Changing a minibinder against a DUF306 domain-containing protein from Weeksellaceae

Target sequence: MKKIVTLFSATILMSFVATSCSTSANTAKLKPKAEVSLSNQNWYLINDNDVVKGLYEKDVMLTIDEANSTVSGFAGCNNFNAAFTKVGGVTSFVNFSETKMACPNMQEEKAFLSMLKNVNRYEITGKELHLYKGNILLMKFKTI

Starting binder sequence: SMTMFEAYQRLLNVPDGEISAPIEVTLPNGVSKPEFSGRREGDEVVVELIYKHRGKVKIKKIATIAADKSDDLDAFISEFLDEVDEAELRQ

Modelled complex:
Amino acid sequence: MKKIVTLFSATILMSFVATSCSTSANTAKLKPKAEVSLSNQNWYLINDNDVVKGLYEKDVMLTIDEANSTVSGFAGCNNFNAAFTKVGGVTSFVNFSETKMACPNMQEEKAFLSMLKNVNRYEITGKELHLYKGNILLMKFKTI
Amino acid sequence: SMTMFEAYQRLLNVPDGEISAPIEVTLPNGVSKPEFSGRREGDEVVVELIYKHRGKVKIKKIATIAADKSDDLDAFISEFLDEVDEAELRQ
């Protein structure tokens, strides 16, 4: 009786495992997915769901081109470009180039670019891009 | 929890002669939740990390942020990340 119950219970657990294996076949290939791709998006920097503004109320933002390994955008005062790389699962923004305007609020731009230089990982959740160093959330972006 | 960019902006916007409200950031594993505070003194903000270690509140000065110095942010991020790693190892 205990052997039969154990085998029956093991069969039930194996049925749940088999459901997980079916899920493995289909949903394990499908991590929890972003609603949008990394590339071909205008990613707007947000604080507490509000888009961060720079000079003349222009939105702070970036666009990533994975095919050409580039990033470009507006850092709050200056436009910028950098290389976008993924090596061994590590994301990096390197080789920054900016326009050289001086603005009253340069600390915001400096913060934005410095945070980008520290990024080593990203996640996309829905229409939000989250940039990290390790497990430290550096910045959030949204797209429309 | 707020982002590091958001925390930094709040520290920069502390009015002269005032101290920020504690600014909590999310850490790895979530066991320790250190807080920042900043005291604004003219064009500078003195930033302190407030954390618990073995049940005692600890305070560490980690940076002085100046409005005109870009390198202060790199030092701030580097010191903060070192303190996070140290806190993670200590549990």

All structures and all gains or losses in binding below are computed predictions, and none has been confirmed by measurement.

1. Q: Is E6G+I77R expected to increase the binder's affinity for the target?
A: No; about the same affinity is expected. In binder helix 1, glycine removes a charge near the target's acidic D48 but hardly reaches its N47. In helix 2, R77 trades packing against target M115 and N118 for a hydrogen bond to target S114. Gains and losses may cancel, and the starting design stays.

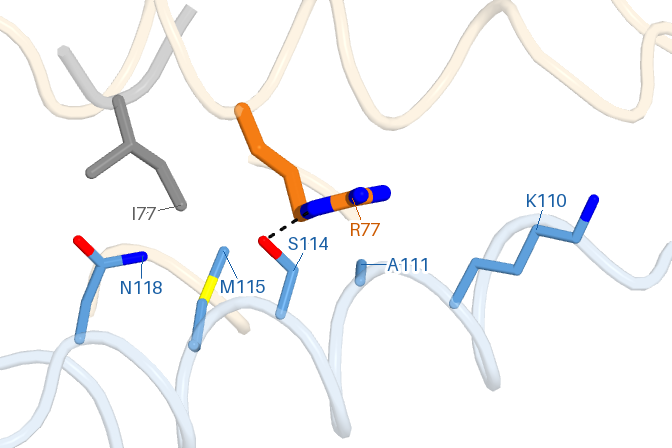
I77R near target S114, M115 and N118, with the old side chain gray, the new one orange and target residues blue. Each close-up shows one of several predicted models, with close polar atoms joined by dashes; the text goes by what most predictions agree on, which may be fewer bonds.

2. Q: What is the net effect of L12R+I77F on binding?
A: No net effect is predicted, so neither change is kept. Binder position 12 still rests against target Q107. F77 keeps target M115 and exchanges target N118 for L138, suggesting room for an aromatic ring but no clear reward.

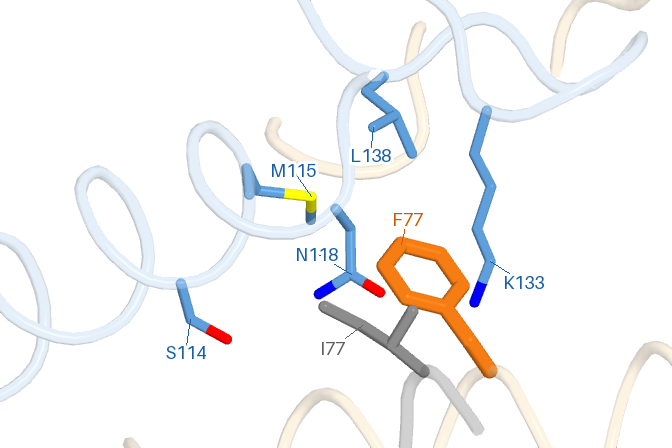
I77F near target M115, N118 and L138.

3. Q: Could you tell me whether S70Q+D74T tends to improve or spoil binding?
A: It seems to do neither in the prediction, and is set aside. Binder Q70 meets target K110 as serine did. T74 loses aspartate's hydrogen bond to target S114, so that bond appears dispensable here.

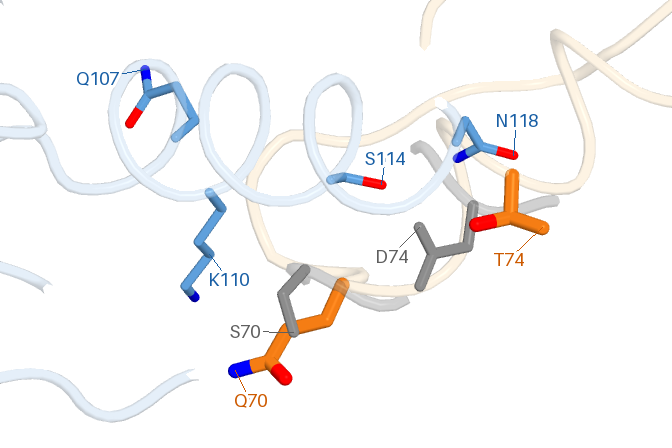
S70Q+D74T near target K110 and S114.

4. Q: Should T3N+S70D be considered a downgrade from the best design so far?
A: No, it is predicted to be a lateral move and is not adopted. Binder D70 forms a salt bridge with target K110, while N3 keeps target L137 and L138 but loses M139 and K140. The charge pair may offset the lost packing.

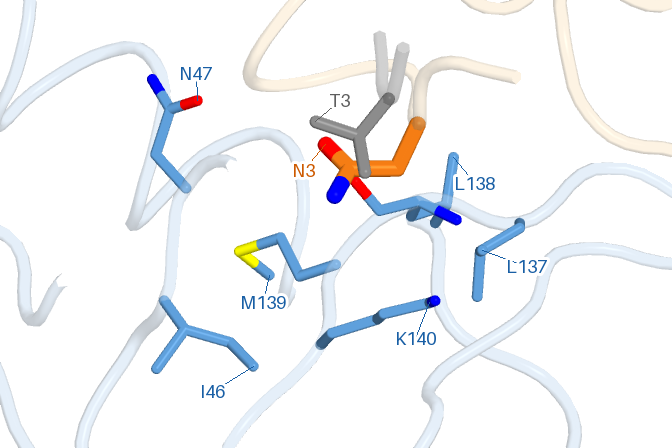
T3N near target L137, L138, M139 and K140.

5. Q: What happens to affinity when L81S is introduced?
A: Predicted affinity holds steady, and the starting design stays. Leucine in binder helix 2 lies against target K133 and I136, which the small, polar serine only grazes. Leucine's packing there apparently contributes little.

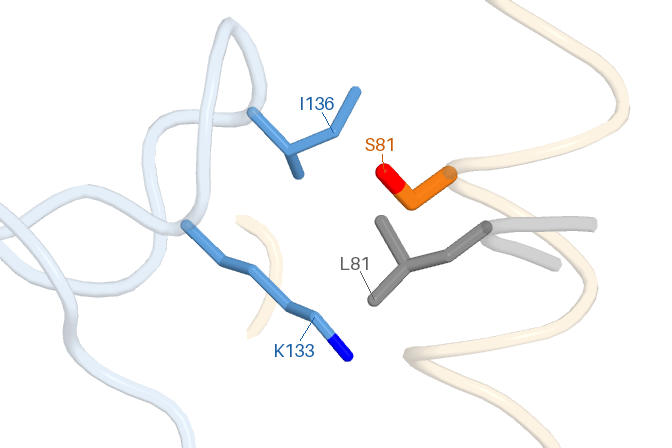
L81S near target K133 and I136.

6. Q: F5K+Q9H: keep or toss?
A: Toss; predicted binding is far worse. Binder F5 sat among target L45, A111, F112, M115 and M139, and Q9 hydrogen-bonded to target N47. The mutant cannot be placed reliably on the target. Putting a charge into that hydrophobic pocket is a plausible cause, though the two changes are not separated.

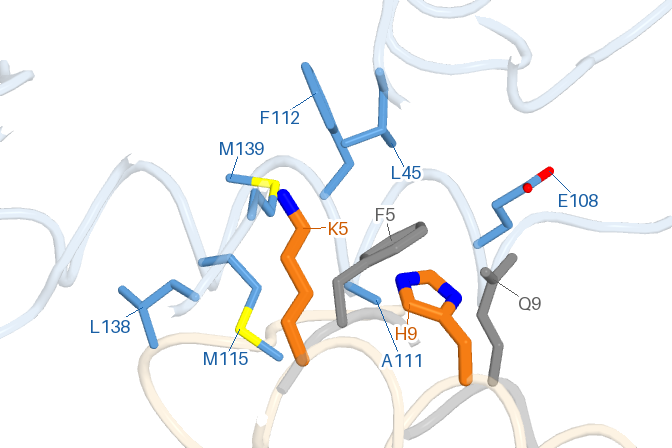
F5K+Q9H laid onto the earlier design's pose, near target L45, F112, M115 and M139.

7. Q: Is T3L+D68Q expected to increase affinity?
A: No; a large decrease is expected, and both are dropped. Binder T3 lay along the target strand from L137 to K140, while D68 only brushed target Q107 and K110. No trustworthy binding arrangement emerges for the mutant, and the old contacts do not reveal which change is responsible.

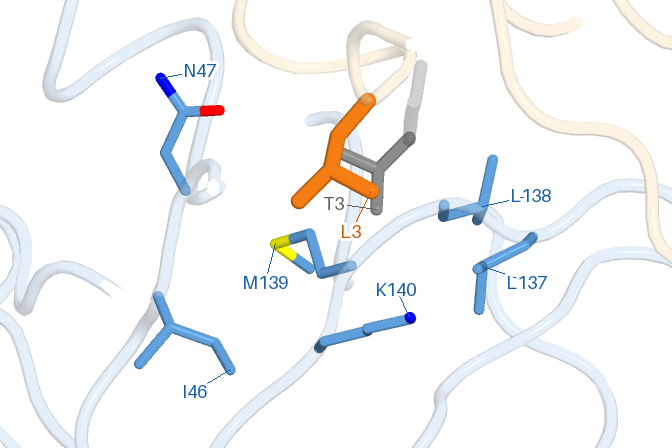
T3L near target L137, L138, M139 and K140.

8. Q: What is the net effect of altering the best design so far with T26F+P28K?
A: A net gain in binding is predicted, and both changes carry forward. In this binder loop, T26 had no stable contact, whereas F26 lies against target Y132 and L137 and makes a backbone hydrogen bond with the latter. P28 simply touched target N135; K28 bonds to its backbone, meets target Y132 and forms a salt bridge with target E123. Unlike proline, lysine has a backbone NH to donate, which may help the loop pair with the target.

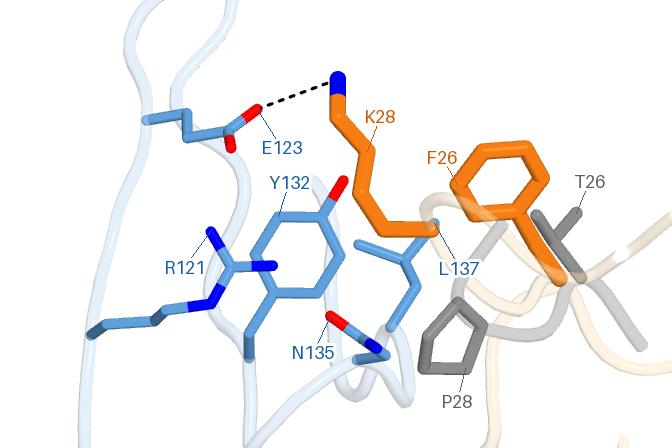
T26F+P28K near target E123, Y132, N135 and L137, with the old binder laid onto the new pose.

9. Q: Does E6Q tend to improve or spoil binding?
A: Neither, according to the prediction, so E6 stays. Glutamine touches target N47 just as glutamate did, suggesting that the charge is unnecessary. Salt bridges appear elsewhere, from binder D74 and D82 to target K117 and K133, while binder F5 loses target M115.

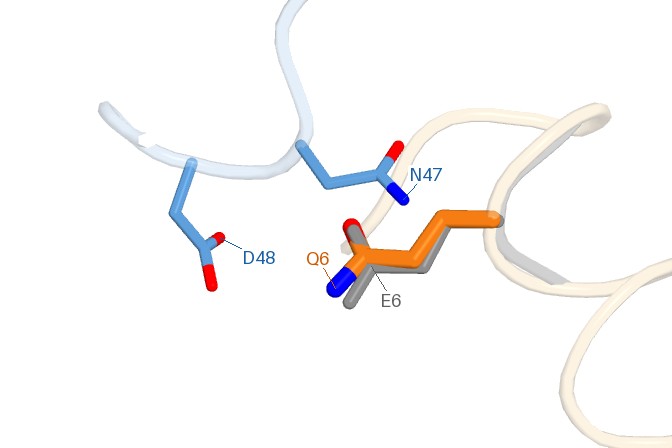
E6Q near target N47 and D48.

10. Q: Is the L81I mutant a downgrade from the best design so far?
A: No, it is a large predicted upgrade and carries forward. Binder I81 keeps target K133 and I136 and also reaches target M115, N118 and L138. Isoleucine branches closer to the backbone than leucine, and that shape probably fits a largely hydrophobic patch that leucine left unfilled. This would also explain why replacing leucine with serine made little difference.

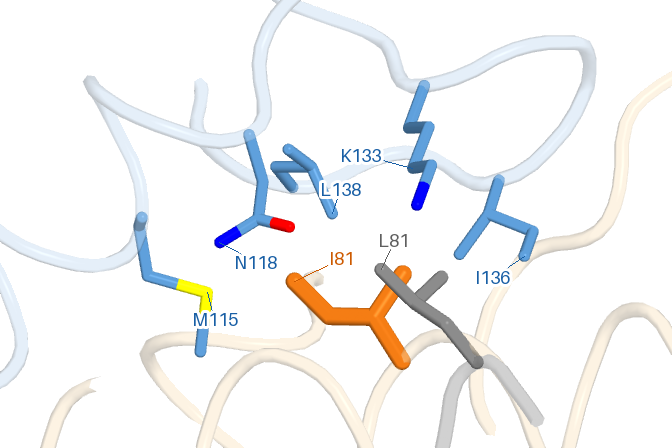
L81I near target M115, N118, K133, I136 and L138, with the old binder laid onto the new pose.

11. Q: What happens to affinity when K28S is introduced?
A: Computed affinity holds steady, and K28 stays. Serine gives up the salt bridge to target E123 but replaces a like-charge encounter with target R121 with a hydrogen bond. The backbone bond to target N135 survives and may matter more than the side chain's charge.

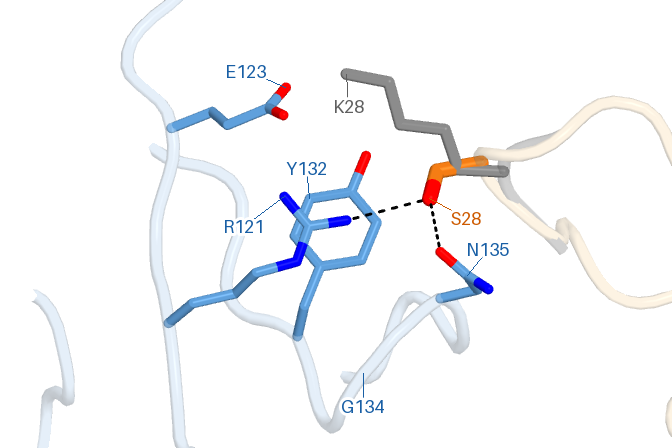
K28S near target R121, E123 and N135.

12. Q: I81E: keep or toss, binding-wise?
A: Toss; modelled binding worsens. Binder E81 gains a salt bridge to target K133 but loses target M115, N118 and L138, and the binder shifts position. The charge pair apparently cannot replace isoleucine's nonpolar fit.

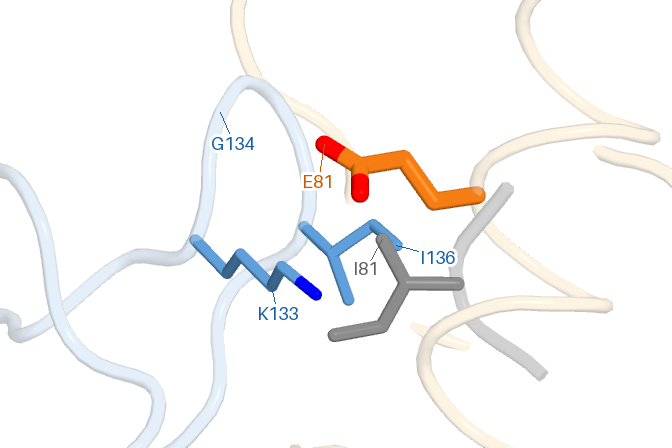
I81E near target K133 and I136, with the old binder laid onto the new pose.

13. Q: Is E6D+E24I expected to increase affinity?
A: No; a decrease is expected, and neither is kept. Binder position 24 makes no lasting target contact before or after, and D6 still touches target N47. Binder Q9 loses its hydrogen bond to that residue, and binder A66 its bond to target Q107, so the effect may be indirect.

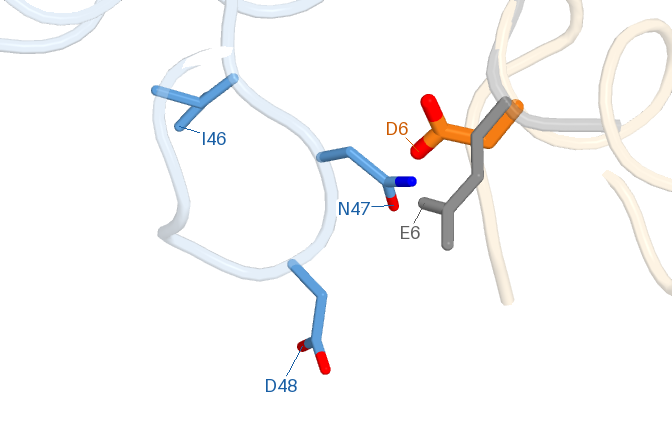
E6D near target I46, N47 and D48.

14. Q: What is the net effect of E6D alone?
A: A net loss in binding is predicted, so E6 stays; the previous decrease need not involve E24I. The shorter aspartate retains target N47, but binder Q9 loses hydrogen bonds to target N47 and E108, and binder F5 loses target V52. Aspartate may unsettle helix 1, although the contacts do not establish a cause.

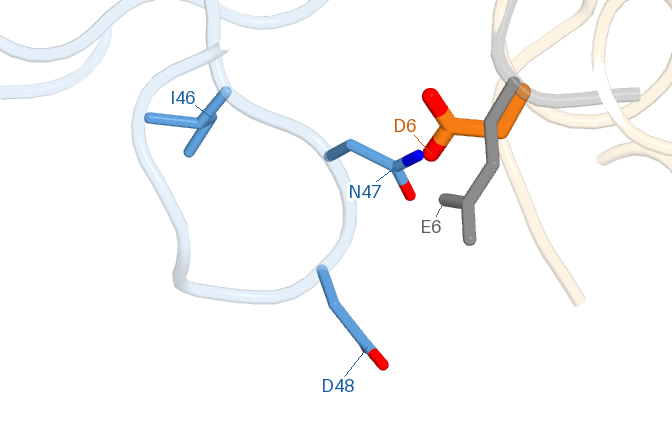
E6D on its own, near target I46, N47 and D48.

15. Q: Could you tell me whether F5R+E6R tends to improve or spoil binding?
A: It tends to spoil predicted binding, and is dropped. Binder R6 gains a salt bridge with target D48. R5 keeps the backbone bond to target L138 and hydrogen-bonds to target N47, but loses the ring's contacts with target V52, A111 and F112. Poorer filling of the pocket may outweigh the polar gains, though neither change is tested alone.

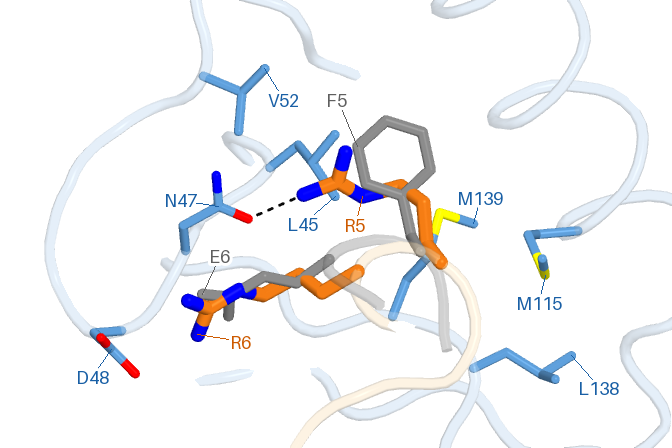
F5R+E6R near target L45, N47, D48, V52 and M115.

16. Q: Should F26V+K28P be considered a downgrade from the best design so far?
A: Yes, a large downgrade is predicted, and both are discarded. The two binder residues now only skim target N135. Their packing against target Y132, backbone bonds to target L137 and N135, and salt bridge to target E123 all vanish. Valine's shorter reach and proline's missing NH could both contribute.

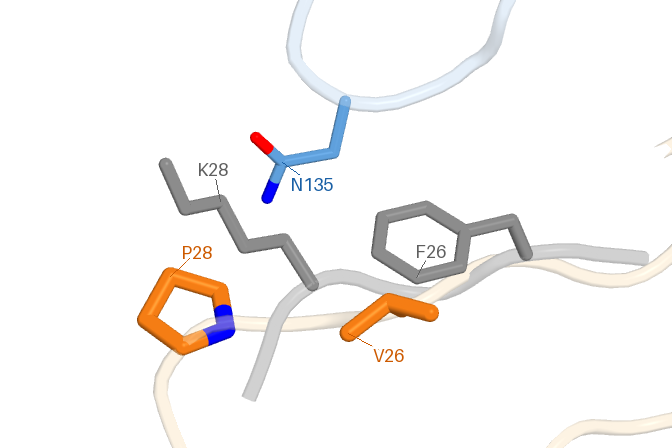
F26V+K28P near target N135, with the old binder laid onto the new pose.

17. Q: What happens to affinity when Q9I is introduced?
A: Predicted affinity holds steady, and Q9 stays. Isoleucine still touches target E108 but cannot make glutamine's hydrogen bonds to target N47 and E108. Either those bonds matter little, or new contacts compensate, such as a bond from binder E6 to the backbone of target D48. Their loss alone is therefore a doubtful explanation for E6D.

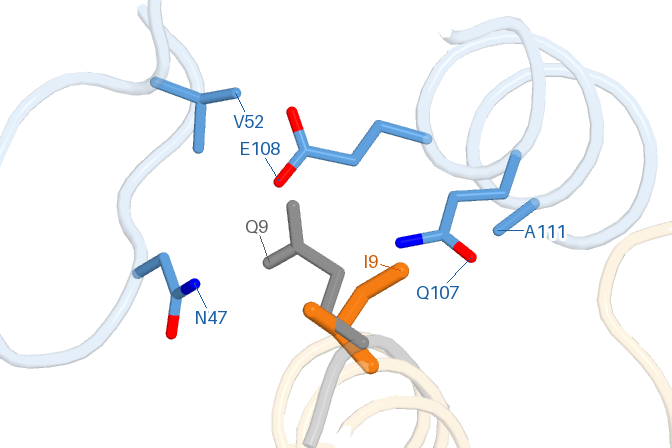
Q9I near target N47 and E108.

The best design overall carries T26F+P28K+L81I and is predicted to bind far better than the start, with a confidently modelled interface.

Final binder sequence: SMTMFEAYQRLLNVPDGEISAPIEVFLKNGVSKPEFSGRREGDEVVVELIYKHRGKVKIKKIATIAADKSDDLDAFISEFIDEVDEAELRQ

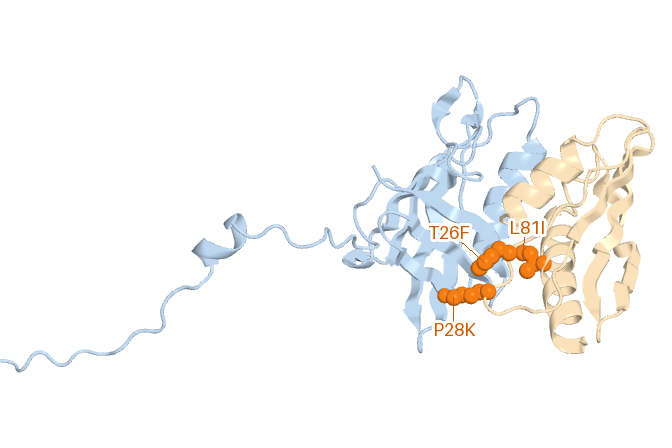
The whole final complex, with the target pale blue, the binder pale orange and the side chains of T26F+P28K+L81I as orange spheres.

The predictions favor a binder that combines hydrophobic packing with backbone hydrogen bonds along target N135 to L138. In binder helix 1, M4 and F5 pair with that backbone, and the F5 ring fills the pocket around target L45, F112 and M115. In the binder loop, they favor an aromatic residue at 26 together with a residue at 28 that can donate a backbone hydrogen bond, such as lysine or serine. In helix 2, isoleucine at 81 gives the clearest predicted gain from a single change, and leucine is no substitute.

Binder positions 9, 12, 70, 74 and 77 appear more tolerant, although most were changed only in pairs. The predictions argue against aspartate at 6, glutamate at 81 and the pairs F26V+K28P and T3L+D68Q, and probably against a positive charge at 5. On this target, they do not reward giving up hydrophobic packing to gain a salt bridge.